Q: The target is an Immunity protein 40 domain-containing protein from Chitinophaga: MKLVGFIKELDNYDWASPLCNELGEESNAEELVNNIISYLEKGKLILGWMGYFVDLRTQDPIAPHAFLTDGVWVWPSYYLYYLKMYPQYKLDNSFINYLREKNFVIGEILNEDAILNEFIEKLKN

The starting minibinder is: SEMKVSEEGDKLKVEYKDKTVYLYIDDGYLIQQQGNAIFELFKFKGEVNYTVKRHKDYLSINFFDDEDEFTVRFYIEN

Where do they meet?

A: The site includes the target's Leu45–Gly48 strand, the Trp49–Gly51 loop, Tyr52, Pro61–Pro64 and nearby helical residues. Every structure and outcome here is computed rather than measured.

Q: True or false: a binder with valine in place of Ala37, tyrosine in place of Phe70 and glutamate in place of Thr71 would outperform the start.

A: False, they are predicted to tie, so the start remains the running best. Valine keeps alanine's contacts with target Tyr52 and Pro61. Tyr70 only grazes target Leu45, and Glu71 approaches the like-charged target Glu112, without evident net cost.

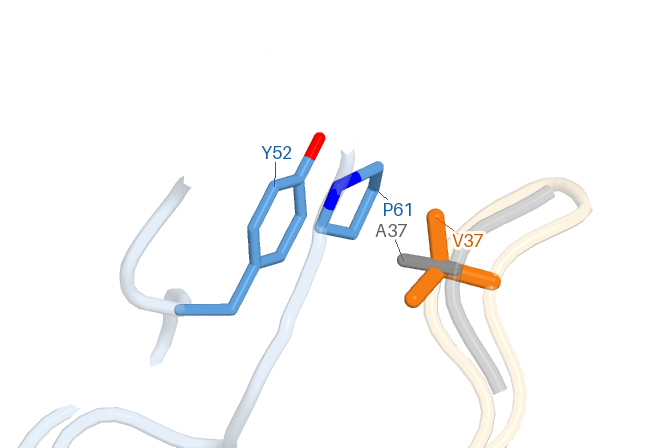
Valine in place of binder Ala37 beside Tyr52 and Pro61, with the old side chain gray, the new orange and target residues blue. Dashes in these pictures mark polar contacts in a single prediction; a bond that most other predictions lack is treated as absent in the text.

Q: With asparagine in place of Gln34, glutamate in place of Phe39 and methionine in place of Tyr75, what would you anticipate?

A: A predicted improvement, making this the running best. Flexible Met75 keeps tyrosine's backbone hydrogen bond with target Gly48 and contacts with Leu47 and Trp49, and here reaches Ile120. Asn34 still hydrogen-bonds to target Gly51, while Glu39 retains only Pro64 of phenylalanine's partners. No single substitution can take the credit.

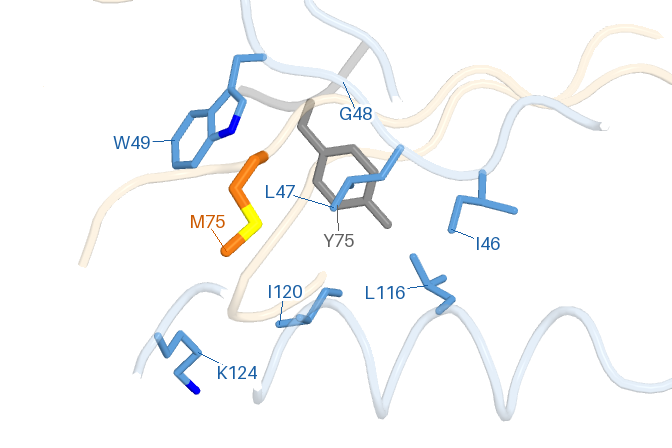
Methionine in place of binder Tyr75, with target Leu47, Gly48, Trp49 and Ile120.

Q: Is phenylalanine in place of Glu39 predicted to strengthen binding?

A: Yes, and this becomes the running best. The restored ring spans target Tyr52, Pro61, Ile62, Ala63 and Pro64. That largely nonpolar patch probably suits it better than a charged carboxylate.

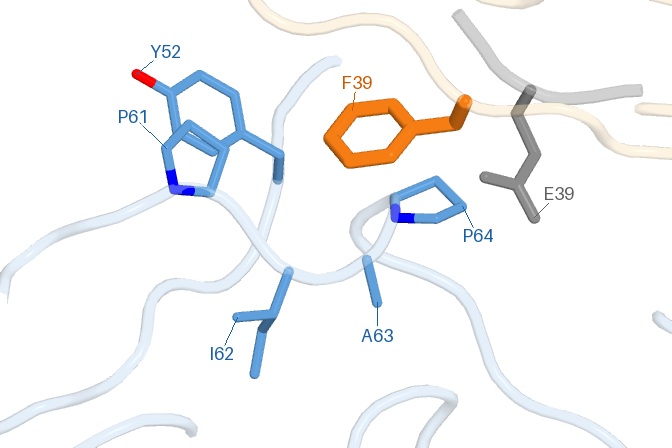
Phenylalanine in place of binder Glu39, with target Tyr52 and Pro61–Pro64.

Q: Characterise the effect of arginine in place of Lys19, alanine in place of Val21 and lysine in place of Arg73.

A: Unfavourable: predicted binding suffers. Arg19 loses lysine's hydrogen bond to the backbone of target Met50, and little Ala21 hardly reaches that residue. Lys73 keeps the salt bridge with target Glu112 but loses the hydrogen bond to Ile46. Any of these losses could contribute.

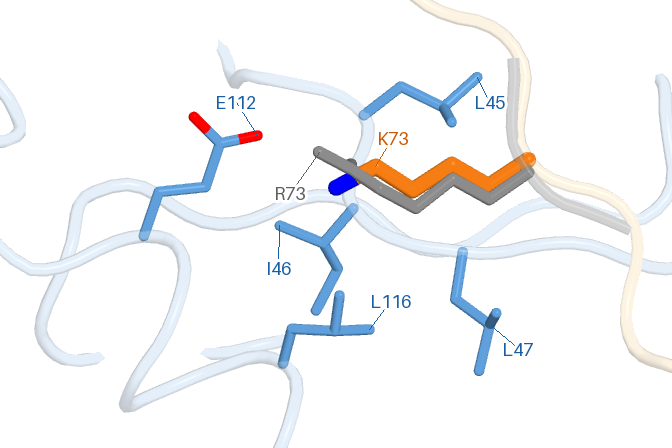
Lysine in place of binder Arg73, with target Ile46, Leu47, Glu112 and Leu116.

Q: True or false: tryptophan in place of Asp57 would outperform the running best.

A: False, it is predicted to underperform. Aspartate, in a binder loop, touches target Ile120 and forms a salt bridge with Lys124. Tryptophan touches both but is uncharged, suggesting that bulk cannot replace the charge pair.

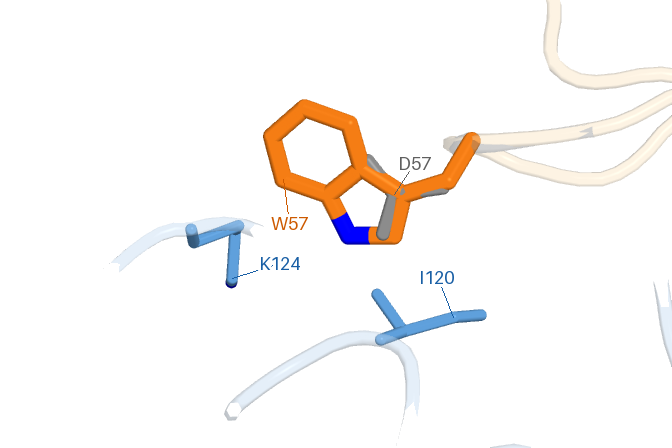
Tryptophan in place of binder Asp57, with target Ile120 and Lys124.

Q: What would you expect from leucine in place of Phe39?

A: A decline in predicted binding. Leucine keeps target Tyr52, Ala63 and Pro64 but loses Pro61 and Ile62. It is hydrophobic too, yet apparently covers the patch less well than a broad, flat ring.

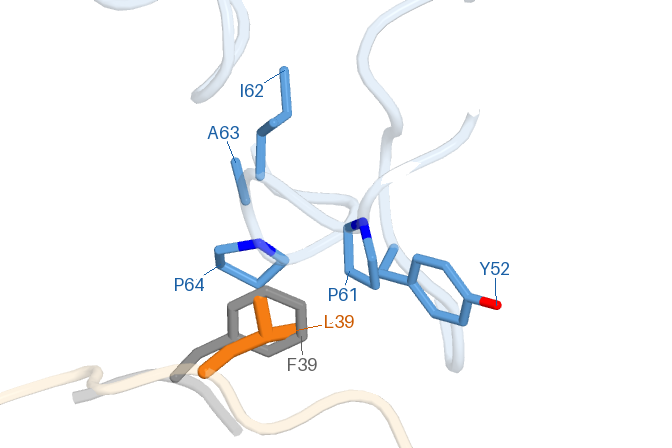
Leucine in place of binder Phe39, with target Tyr52 and Pro61–Pro64.

Q: Is valine in place of Ala37, alone, predicted to bind more strongly?

A: No, it appears comparable and is not kept. Valine adds target Tyr52 to alanine's Pro61 contact, but binder Phe39 loses Pro61, so the changes may cancel.

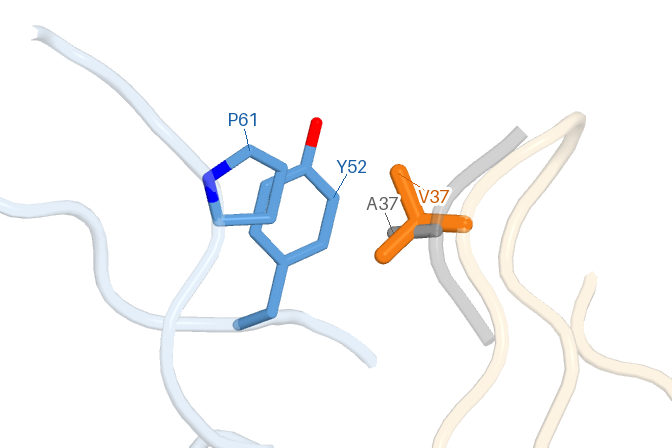
Valine in place of binder Ala37, with target Tyr52 and Pro61.

Q: Characterise the effect of leucine in place of Thr20.

A: Neutral: predicted binding is unaltered, and threonine stays. Both side chains merely brush target Met50, so the extra hydrophobic surface probably has little to bury against.

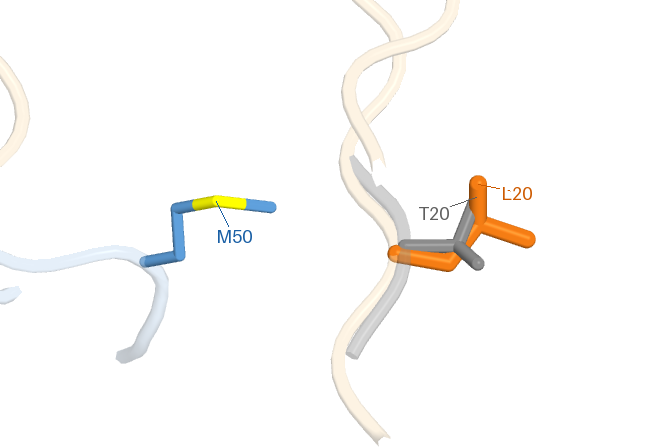
Leucine in place of binder Thr20, with target Met50.

Q: True or false: leucine in place of Phe74 would beat the running best.

A: False, it is expected to bind more weakly. Phenylalanine lies against both target Trp49 and Met50, whereas leucine holds only Trp49. Binder Tyr58 also loses target Leu47. The larger ring seems needed to bridge the two loop residues.

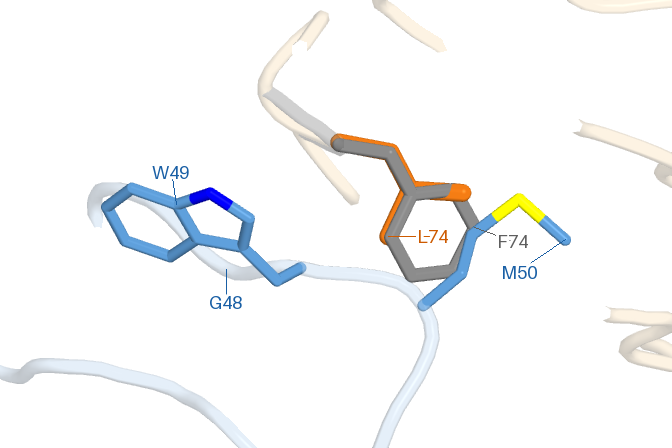
Leucine in place of binder Phe74, with target Gly48, Trp49 and Met50.

Q: What would you anticipate with leucine in place of Phe39, isoleucine in place of Leu41 and leucine in place of Met75?

A: A large predicted decline. Leu39 misses target Ile62, Ile41 meets Pro64 more fully, and Leu75 keeps methionine's contacts. Binder Tyr58 and Arg73 lose target Leu47 and Leu116 respectively. Leu39 was already unfavourable alone, but the contacts do not clearly explain the steeper fall.

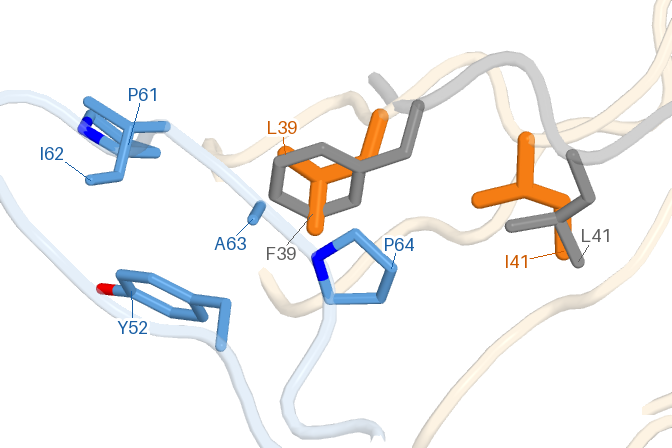
Leucine in place of binder Phe39 and isoleucine in place of Leu41, with target Tyr52 and Pro61–Pro64.

Q: Is arginine in place of Glu40 predicted to bind more strongly?

A: No, it appears comparable, so glutamate stays. Neither residue makes lasting contact with the target, which probably explains why reversing the charge matters so little.

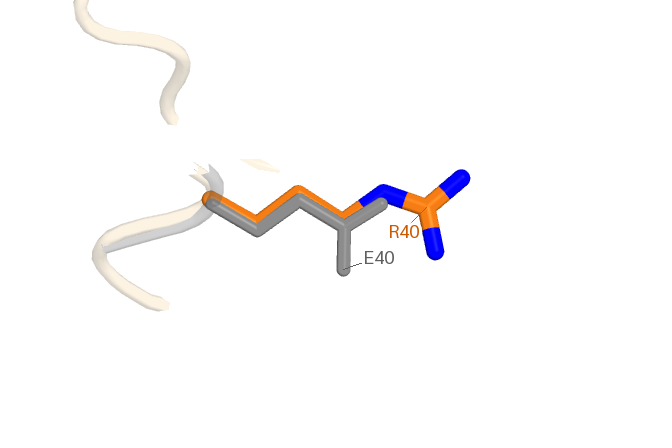
Arginine in place of binder Glu40, with no target residue near enough to draw.

Q: Characterise the effect of alanine in place of Met3, leucine in place of Phe39 and leucine in place of Met75.

A: Very unfavourable: predicted binding suffers greatly. Ala3 gives up target Met50, and Leu39 holds only Ala63 and Pro64, thinning the cover on two nonpolar patches. Leu75 again preserves methionine's contacts, leaving its share unclear.

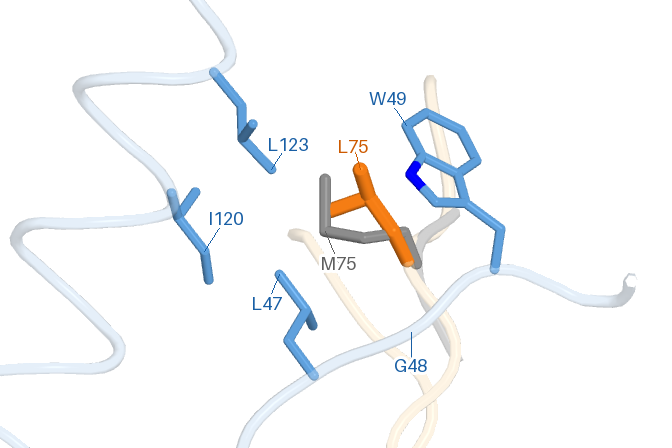
Leucine in place of binder Met75, with target Leu47, Gly48, Trp49, Ile120 and Leu123.

Q: True or false: isoleucine in place of Val14, glutamate in place of Phe39 and leucine in place of Met75 would outperform the running best.

A: False, the variant is predicted to fall far short. Ile14 still touches target Met50 and Leu75 adds Leu123, but Glu39 keeps only Pro64. Binder Met3, Ala37 and Tyr58 also lose contacts. Removing the ring probably accounts for part of the decline.

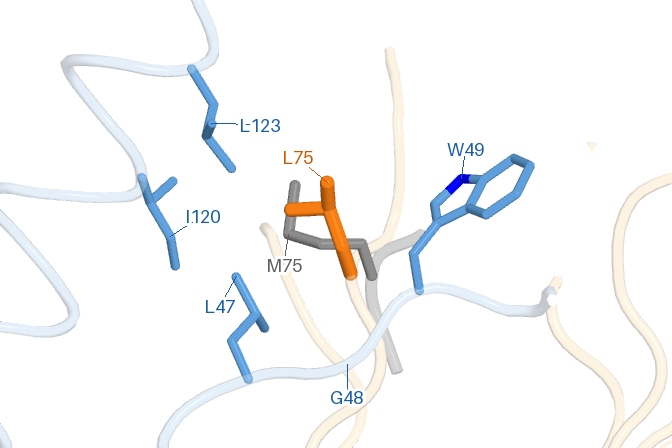
Leucine in place of binder Met75, with target Leu47, Trp49 and Leu123.

Q: What would you expect from tyrosine in place of Phe39?

A: A large decline in predicted binding. Tyrosine hydrogen-bonds to the backbone of target Ala63 and still touches Pro64, but loses Tyr52, Pro61 and Ile62. Accommodating the hydroxyl may shift the ring off the patch, at a cost the new bond cannot repay.

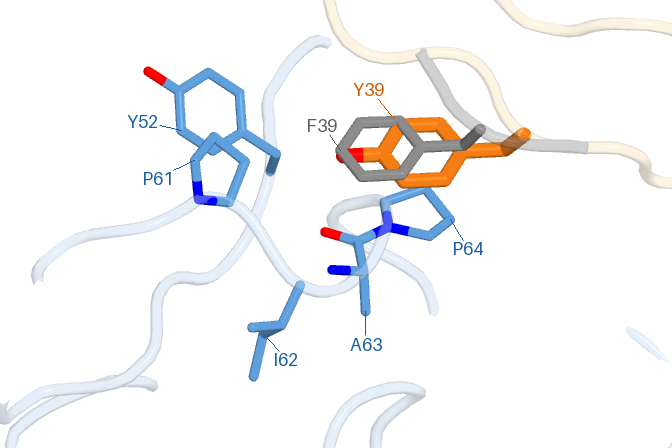
Tyrosine in place of binder Phe39, with target Tyr52 and Pro61–Pro64.

Q: Is a variant with leucine in place of Lys19, glutamine in place of Asn34 and phenylalanine in place of Met75 predicted to bind more strongly?

A: No, it appears to bind more weakly. Gln34 gains a hydrogen bond to target Gly51, and Phe75 reaches Ile120 and Leu123. However, Leu19 loses the hydrogen bond to target Met50, and binder Lys56 nears the like-charged target Lys124. The cause is not isolated, but added contacts do not guarantee improvement.

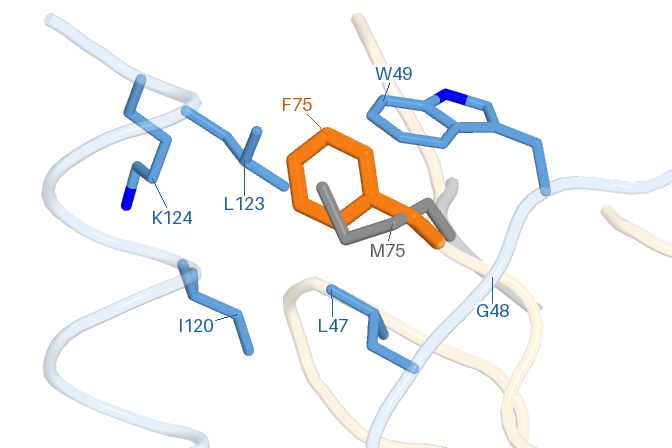
Phenylalanine in place of binder Met75, with target Leu47, Trp49, Ile120 and Leu123.

Q: Characterise the effect of methionine in place of Phe70, tyrosine in place of Arg73 and isoleucine in place of Met75.

A: Very unfavourable: predicted binding drops sharply. Met70 and Ile75 keep their predecessors' contacts. Tyr73 trades the salt bridge with target Glu112 for a hydrogen bond and loses the bond to Ile46. The missing charge is a plausible contributor, though all three changed together.

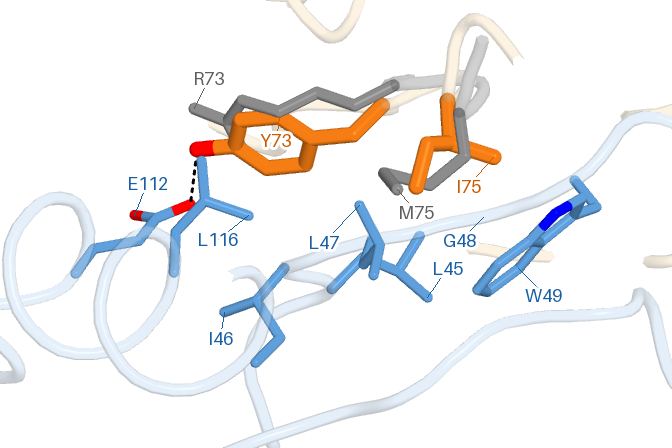
Tyrosine in place of binder Arg73 and isoleucine in place of Met75, with target Leu45–Trp49, Glu112 and Leu116.

Q: Which design is best overall?

A: The one from the third trial: SEMKVSEEGDKLKVEYKDKTVYLYIDDGYLIQQNGNAIFELFKFKGEVNYTVKRHKDYLSINFFDDEDEFTVRFMIEN

It differs from the start only by asparagine in place of Gln34 and methionine in place of Tyr75, whose effects were never separated. It is predicted to bind far better, with a confidently modelled interface.

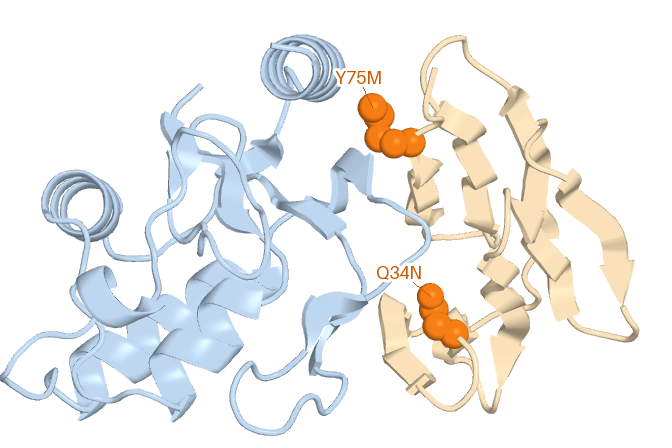
The final complex, target pale blue and binder pale orange, with side chains that differ from the start as orange spheres.

Q: What does this target want from a binder?

A: The predictions favour a strand that pairs with the backbone of target Gly48, supported by well-fitted nonpolar side chains. Single substitutions support binder Phe39 over target Tyr52 and Pro61–Pro64, Phe74 across Trp49 and Met50, and acidic Asp57 opposite Lys124.

Combined substitutions suggest, less firmly, keeping binder Asn34 beside target Tyr52, Met75 against Leu47 and Trp49, Arg73 paired with Glu112, and Met3, Lys19 and Val21 around Met50.

The predictions disfavour leucine, glutamate or tyrosine at binder position 39, leucine at 74 and tryptophan at 57. Every variant with leucine or isoleucine at 75 also fared far worse, though always alongside other changes. Positions 20, 37 and 40 tolerate the substitutions tried but gain nothing from them.